# Fitting a minibinder to a GFA family protein from Cohaesibacter

The surface that the binder covered on this GFA family protein from Cohaesibacter had two main parts: an exposed strand edge offering backbone hydrogen bonds, and a neighbouring patch of aromatic and aliphatic side chains with a polar rim. The starting design, an 85-residue minibinder, paired its fourth strand with the edge and laid its first helix across the patch.

Target sequence: MKEDQRERLSGTCLCGAVAFGVSGTIAGFYLCHCHRCQKASGSAHGANLFIKDGAVDWLSGQEHVKSYQLPDSNNARSFCSCCGSPLPHFHEAIGQWQIPAGSLDTPITRAPDAQIFVASRPDWSEKRDTVRCFDALPE

Starting binder sequence: MSEQERKVKILAFVTMMIIEDEMNEETEKRYEKIMKEVYEELKPGQTVSVIFDKGVELYFRKKEDNTVEIFSKDGDEEILLAIVN

A model of the two together, with the target as the first chain:
Amino acid sequence: MKEDQRERLSGTCLCGAVAFGVSGTIAGFYLCHCHRCQKASGSAHGANLFIKDGAVDWLSGQEHVKSYQLPDSNNARSFCSCCGSPLPHFHEAIGQWQIPAGSLDTPITRAPDAQIFVASRPDWSEKRDTVRCFDALPE
Amino acid sequence: MSEQERKVKILAFVTMMIIEDEMNEETEKRYEKIMKEVYEELKPGQTVSVIFDKGVELYFRKKEDNTVEIFSKDGDEEILLAIVN
Repeated sequence: MKEDQRERLSGTCLCGAVAFGVSGTIAGFYLCHCHRCQKASGSAHGANLFIKDGAVDWLSGQEHVKSYQLPDSNNARSFCSCCGSPLPHFHEAIGQWQIPAGSLDTPITRAPDAQIFVASRPDWSEKRDTVRCFDALPE
Repeated sequence: MSEQERKVKILAFVTMMIIEDEMNEETEKRYEKIMKEVYEELKPGQTVSVIFDKGVELYFRKKEDNTVEIFSKDGDEEILLAIVN
């Protein structure tokens, strides 16, 4: 049986005030369509890697990392207080780091393992493949 | 880790999220045991159901491309909850 490969990833927030490194094993990569993840991301779904047996190294700007825990739920997130960008969040109860996929500057070579709460998908997001595409901003 | 082991772990974590059970290592291991039994029983085209501690019944269906759908039922209506690759 082959052992899981450890990953080394890195990322930044939008404004650059926070930079981080990540090491560990990817336990899963999920797209979550629930309404809470829609609100938290401002999009059709959240997209998160979960890292076990690992660590986040705050290379700079750790003082700008803030967290929010939704009461009575497993939903929690961290973000940059300067720009609002999502950032890695540690879930103590399961010993895993939740890494927003969009916060990473290093490529993710793994496809999502699952889509969750697909019945909650907004109608506008189900037809993305039929929308006109442009390489740059439209004229 | 084997593809089967990966899928069992993914199914376990996803099912925990759907049920909104306590997110801790003990619960995760319990769901992994349940999902291992479910996955060993699943054949393409088959559906297996499980009733969880909170009284929630979930259905697991393996497709021919080996994806697993997780759904609930409301009368005769299937409500698709997750797609596991």

All structures and binding outcomes here were computed, and none was measured. A script chose each candidate's replacements and applied them to the incumbent, the best design so far. Residues belong to the binder unless identified as the target's.

## Ile10 to Lys, Met23 to Ala, Leu80 to Arg

Ile10, in the first helix, lay against target Tyr30 and Asp113, and loop residue Met23 against target Asn74 and Ile94. Leu80, in the fourth strand, met target Val118 and Ala119. The candidate was predicted to weaken binding greatly, and no reliable complex emerged. Placing charges at two nonpolar contacts may have been responsible.

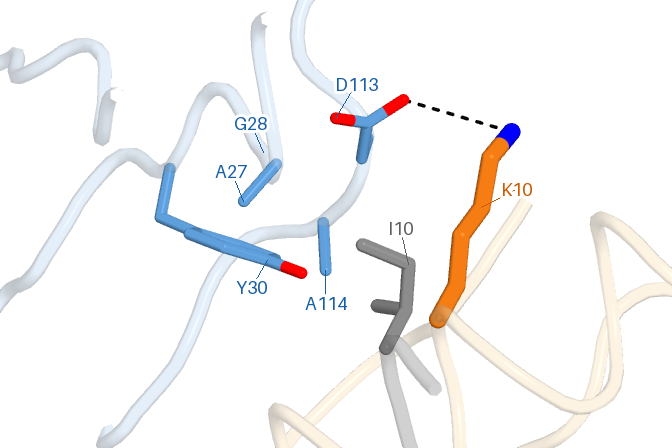
Ile10 to Lys, with the old side chain gray, the new one orange, and target residues including Tyr30 and Asp113 blue. Dashes in these pictures mark polar contacts in a single prediction; some don't hold up in repeat predictions, and the text doesn't count them.

## Ile83 to Phe, Asn85 to Tyr

Ile83 paired its backbone with target Gln115, while the terminal Asn85 hydrogen-bonded to the target backbone at Pro112 and Asp113. These replacements were predicted to strengthen binding, and the candidate became the incumbent.

Phe83 now reached target Val118. Tyr85 gave up the bond to target Pro112 but lay along target Asp113, Ala114 and Gln115, hydrogen-bonding to the last. The rings probably helped by adding buried surface to an intact strand pairing, though their shares could not be separated.

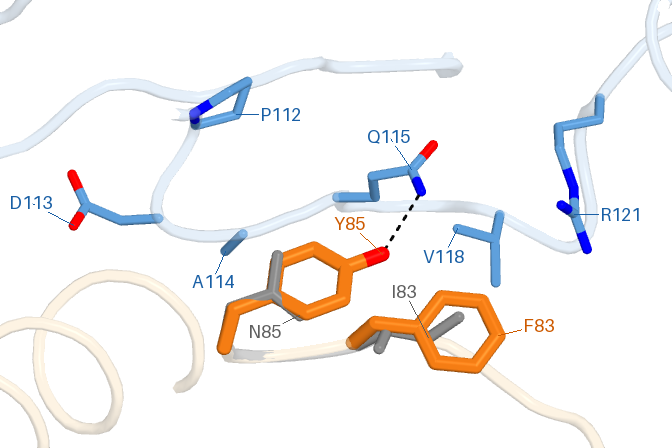
Asn85 to Tyr and Ile83 to Phe, beside target Asp113, Gln115 and Val118.

## Phe13 to Tyr, Tyr85 to Phe

From the first helix, Phe13 nestled among target Tyr30, Phe50 and Ile94; Tyr85 hydrogen-bonded to target Gln115. Predicted binding weakened. Tyr13 kept only target Tyr30, and Phe85 retained its packing without that hydrogen bond. A hydroxyl may have been unwelcome in the hydrophobic patch, missed at the terminus, or both.

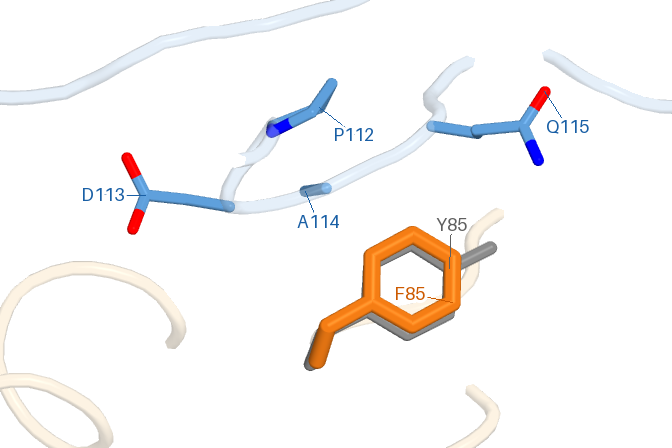
Tyr85 to Phe, beside target Asp113, Ala114 and Gln115.

## Met1 to His, Leu80 to Lys

The N-terminal Met1 rested on target Asp4, and Leu80 on target Val118. This pair was predicted to weaken binding sharply. The binder shifted, His1 found no stable partner, and Lys80 made only a backbone bond to target Ala119. Phe13 also left target Phe50 and Ile94, suggesting that the disturbance spread across the interface.

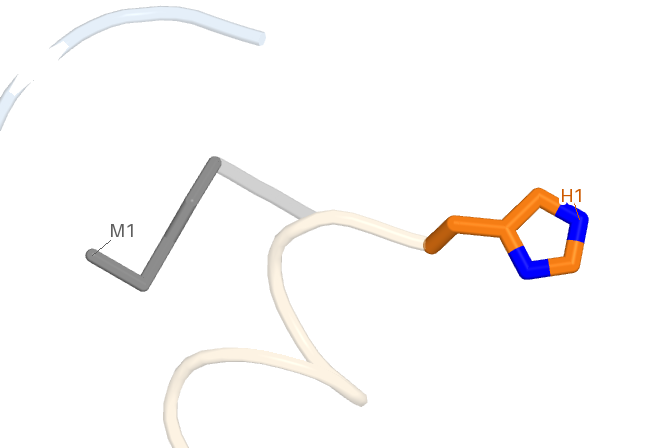
Met1 to His, with the old binder laid onto the new pose and no target residue near enough to draw.

## Ser2 to Thr, Ile10 to Gln, Tyr85 to Asn

Ser2 grazed target Met1, Ile10 covered target Tyr30 and Asp113, and Tyr85 lined target Asp113 through Gln115. Much weaker binding was predicted. Gln10 hydrogen-bonded to target Ala27 and Asp113 but abandoned target Tyr30. Asn85 covered less surface, and Arg6 lost its salt bridge to target Asp113. New polar contacts apparently could not repay these losses.

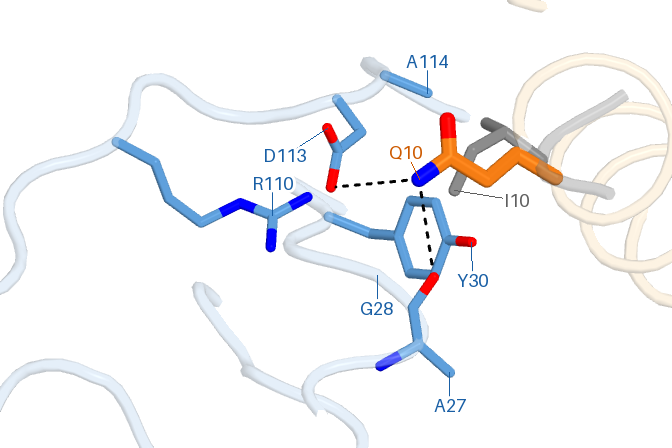
Ile10 to Gln, near target Ala27, Tyr30 and Asp113.

## Phe13 to Val, Tyr85 to Ala

Phe13 occupied the target's hydrophobic patch, and Tyr85 covered the end of its strand edge. Shrinking both was predicted to weaken binding. Val13 only skimmed target Tyr30, and Ala85 kept just the backbone bond to target Asp113, so lost aromatic packing was the likely cost.

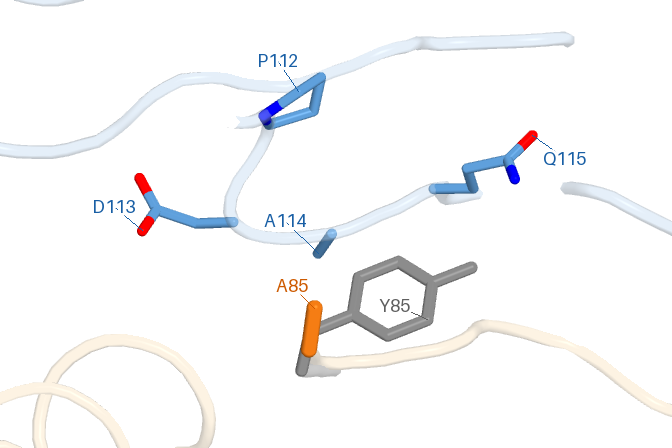
Tyr85 to Ala, alongside target Pro112 through Gln115.

## Met17 to Phe, Met23 to Gly, Ile79 to Val

Met17, in the first helix, touched target Ile116; Met23 met target Asn74 and Ile94; strand residue Ile79 brushed target Ala119. Predicted binding was essentially unchanged, and the incumbent stayed. Phe17 added contact with target Phe117 and salt bridges formed elsewhere, perhaps offsetting the packing that Gly23 surrendered.

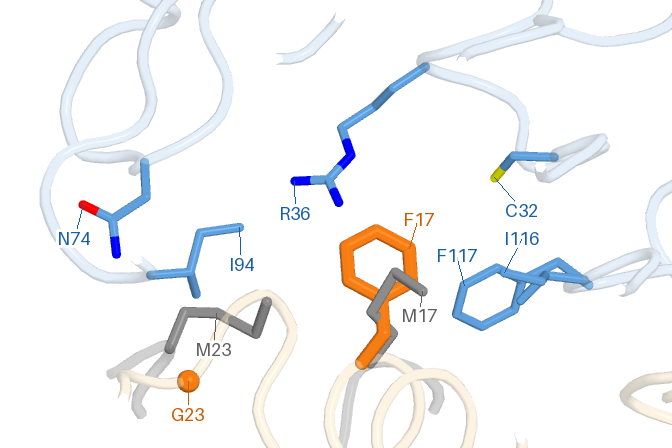
Met17 to Phe and Met23 to Gly, with target Asn74, Ile94, Ile116 and Phe117.

## Ile79 to Ser, Ala82 to Trp

Both strand residues made light contact, Ile79 with target Ala119 and Ala82 with target Gln115, Ile116 and Val118. The replacements were predicted to weaken binding severely, leaving no trustworthy pose. Tryptophan may have been too large to fit beside the paired strands.

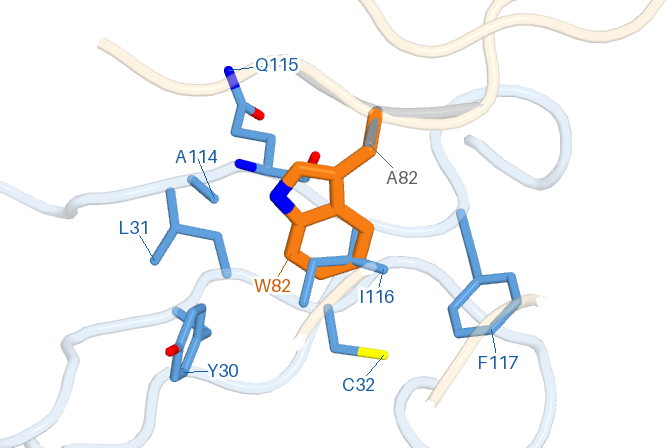
Ala82 to Trp, laid onto the earlier pose near target Tyr30, Gln115 and Ile116.

## Arg6 to Asn, Glu28 to Ser, Ala82 to Tyr

Arg6, in the first helix, formed a salt bridge with target Asp113 near target Arg110. Glu28, in the second helix, grazed target Gln96, and Ala82 sat by the strand edge. Modelled binding weakened greatly, and the binder could not be placed reliably. Crowding at position 82 was again plausible, as was loss of the salt bridge.

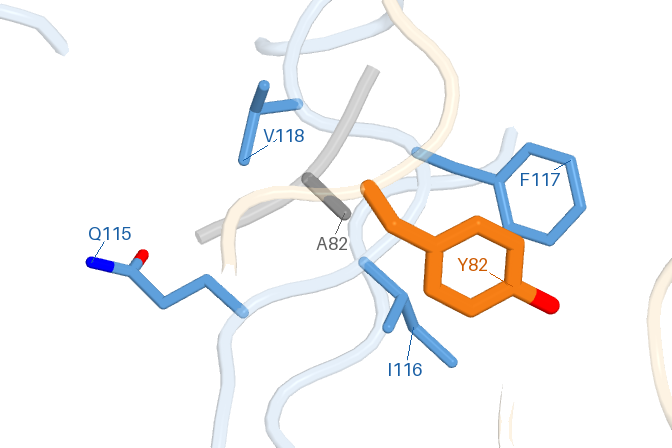
Ala82 to Tyr, beside target Gln115 through Val118.

## Met17 to Val, Ile79 to Met

Met17 leaned on target Ile116, while Ile79 scarcely reached target Ala119. The candidate left predicted binding about level and was not retained. Val17 touched target Phe117 instead, Met79 settled against target Ala119, and Phe13 lost target Ile94. Both replaced positions seemed tolerant of other nonpolar side chains.

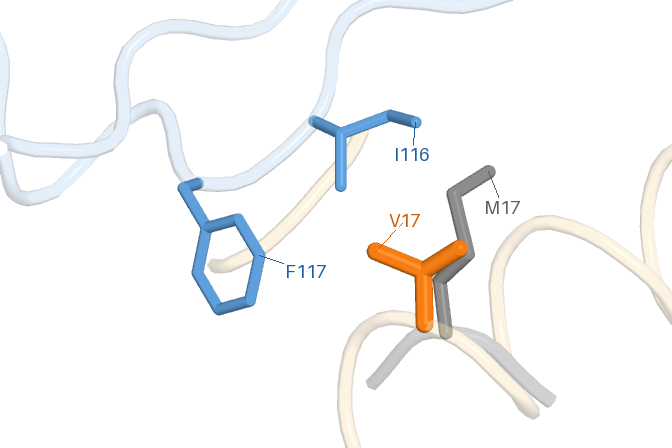
Met17 to Val, with target Ile116 and Phe117.

## Asp21 to Glu, Ala82 to Phe, Tyr85 to Leu

Loop residue Asp21 brushed target Asn74, Ala82 lightly met the strand edge, and Tyr85 lay along target Asp113 through Gln115. Binding was predicted to weaken drastically, with no dependable complex. Another ring at position 82 reinforced the suspicion of crowding, although removing Tyr85 may also have mattered.

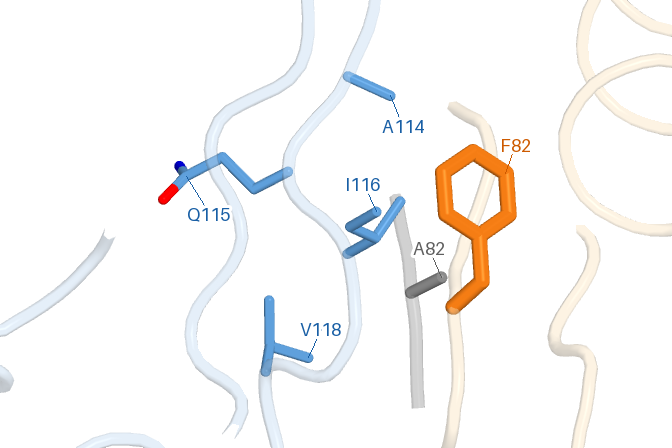
Ala82 to Phe, near target Gln115, Ile116 and Val118.

## Phe13 to Ile, Asn24 to Met, Val84 to Arg

Phe13 sat in the hydrophobic patch, loop residue Asn24 skimmed target Ala93 and Ile94, and strand residue Val84 grazed target Asp113 and Ala114. The prediction was for far weaker binding. Without a reliable pose, contacts could not explain it, though losing the Phe13 ring was one possible cause.

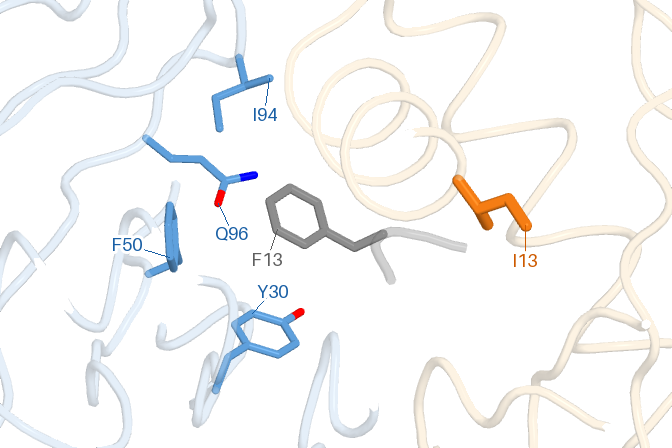
Phe13 to Ile, laid onto the earlier pose among target Tyr30, Phe50 and Ile94.

## Arg6 to Asn, Leu80 to Pro, Tyr85 to Phe

Arg6 paired with target Asp113, Leu80 touched target Val118, and Tyr85 hydrogen-bonded to target Gln115. Together the replacements were predicted to weaken binding. Pro80 preserved the contact, but the Arg6 salt bridge and tyrosine hydrogen bond vanished. Those losses, or strain from proline in a strand, probably outweighed gains elsewhere.

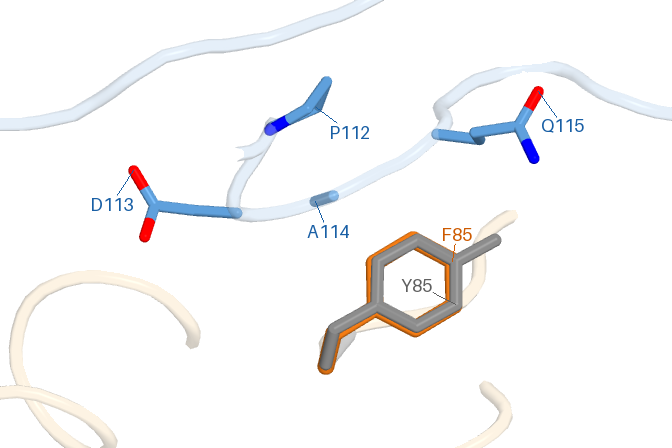
Tyr85 to Phe, next to target Pro112 through Gln115.

## Val14 to Ser, Met23 to Tyr, Glu25 to Ala

Val14, in the first helix, contacted target Tyr30 and Ile116. Met23 touched target Asn74 and shared target Ile94 with Glu25 of the second helix. This candidate was predicted to strengthen binding and took over as incumbent.

Tyr23 kept methionine's partners and added packing and a hydrogen bond with target His91. Ala25 made a backbone bond to target Ala93, and Glu28 hydrogen-bonded to target Gln96, while Ser14 made only glancing contacts. Closer seating of the loop and second helix was a likely explanation, but no replacement was tested alone.

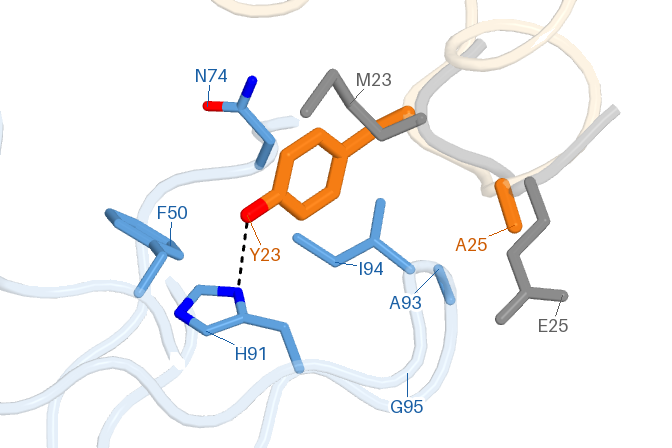
Met23 to Tyr and Glu25 to Ala, with target Asn74, His91, Ala93 and Ile94.

## Ile10 to Val, Glu20 to Asp, Glu28 to Asp

In the new incumbent, Ile10 covered target Tyr30 and Asp113, loop residue Glu20 formed a salt bridge with target Arg36, and Glu28 bonded to target Gln96. Trimming one carbon from each was predicted to weaken binding greatly. Val10 kept its partners, but neither aspartate did, and Tyr23 lost target His91. The acidic side chains apparently needed reach as well as charge.

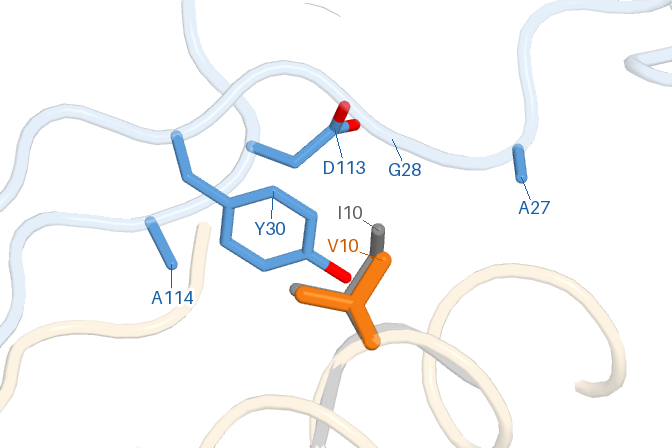
Ile10 to Val, near target Tyr30 and Asp113.

## Asn24 to Tyr, Ala25 to Leu, Val84 to Tyr

Asn24 brushed target Ala93 and Ile94, Ala25 bonded to the target backbone at Ala93, and Val84 skimmed target Asp113 and Ala114. Predicted binding weakened steeply. Leu25 kept the backbone bond and Tyr84 met target Ala114, while Phe13 lost target Ile94 and Glu28 lost target Gln96. With other contacts gained, these changes did not clearly explain so large a decline.

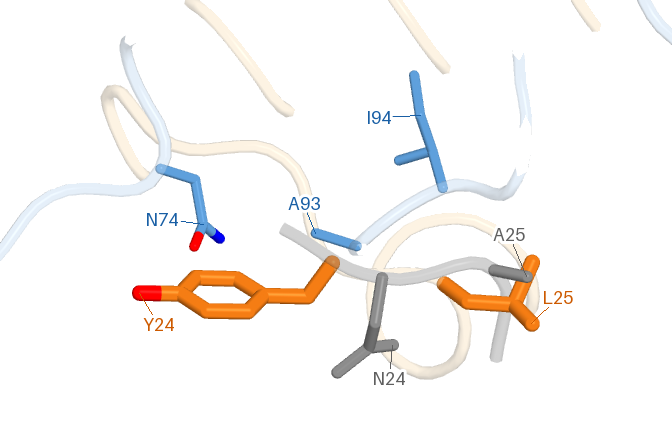
Ala25 to Leu and Asn24 to Tyr, beside target Asn74, Ala93 and Ile94.

## Lys9 to Gln, Ile18 to Phe

In the first helix, Lys9 lay near the like-charged target Lys52, and Ile18 grazed target Phe117. Predicted binding hardly moved, so the incumbent remained. Gln9 removed the like-charge pairing and Phe18 rested against target Phe117, but Tyr23 lost target His91, possibly cancelling any benefit.

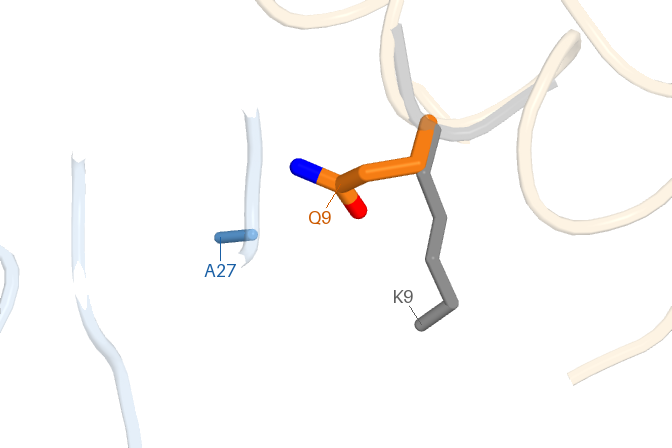
Lys9 to Gln, near target Ala27.

## Ile18 to Leu, Glu20 to Leu, Leu80 to Phe

Ile18 lightly touched target Phe117, Glu20 paired with target Arg36, and Leu80 met target Val118 and Ala119. The candidate was predicted to weaken binding severely and yielded no credible pose. Leucine could not preserve the salt bridge, and a ring at position 80 may have disturbed the strand pairing.

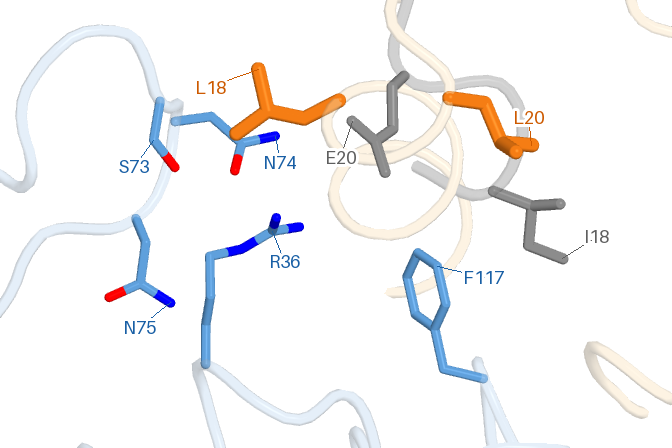
Ile18 to Leu and Glu20 to Leu, laid onto the earlier pose near target Arg36, Asn74 and Phe117.

## Met17 to Glu, Leu81 to Tyr

Met17 now only brushed target Asn74, Ile116 and Phe117, while Leu81 paired its backbone with target Phe117 and Val118. Weaker binding was predicted. Glu17 touched target Ile116 and Tyr81 lay against target Phe117, but hydrogen bonds to target His91 and Ala93 disappeared. Placing a carboxylate against nonpolar surface may have added to the cost.

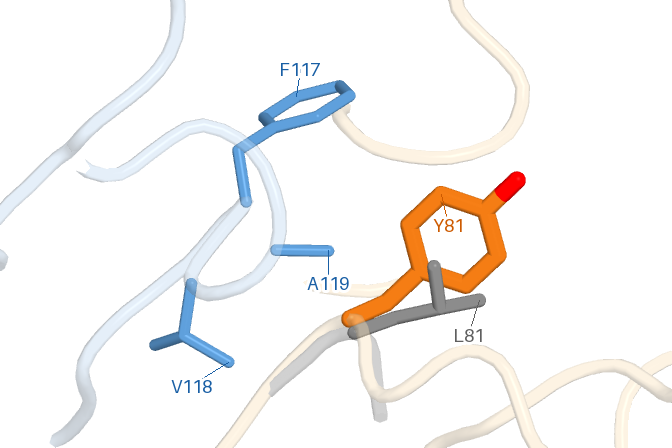
Leu81 to Tyr, beside target Phe117, Val118 and Ala119.

## The resulting design

The best design by predicted binding combined Ile83 to Phe and Asn85 to Tyr with Val14 to Ser, Met23 to Tyr and Glu25 to Ala. Its interface was modelled with confidence.

Final binder sequence: MSEQERKVKILAFSTMMIIEDEYNAETEKRYEKIMKEVYEELKPGQTVSVIFDKGVELYFRKKEDNTVEIFSKDGDEEILLAFVY

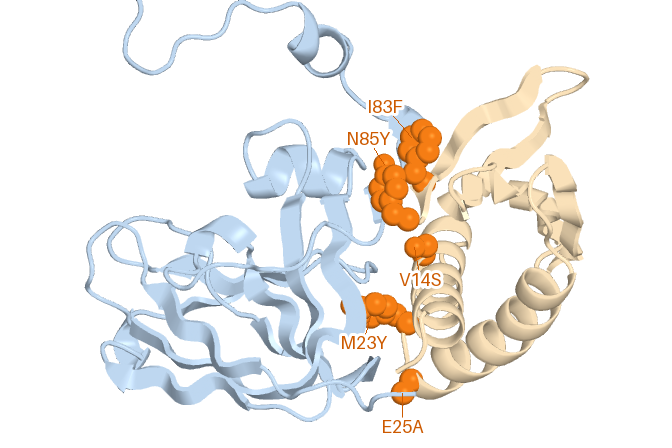
The final complex, with the target pale blue, the binder pale orange and side chains that differ from the start as orange spheres.

## What this target wants from a binder

Because replacements always came in groups, preferences at single positions remained inferences. The predictions favored backbone pairing between binder residues 80 to 85 and the target's strand edge, supported by leucine at 80, a small side chain at 82, phenylalanine at 83 and tyrosine at 85. Over the hydrophobic patch they favored Ile10 and Phe13. At the rim they favored Tyr23 with Ala25, Arg6 opposite target Asp113, and glutamates at 20 and 28 long enough to reach target Arg36 and Gln96. Positions 17 and 79 accepted several nonpolar side chains.

The predictions argued against aromatic bulk at 82, positive charge at 80, polar residues at 10, shortening those glutamates, and giving up Phe13 or Tyr85.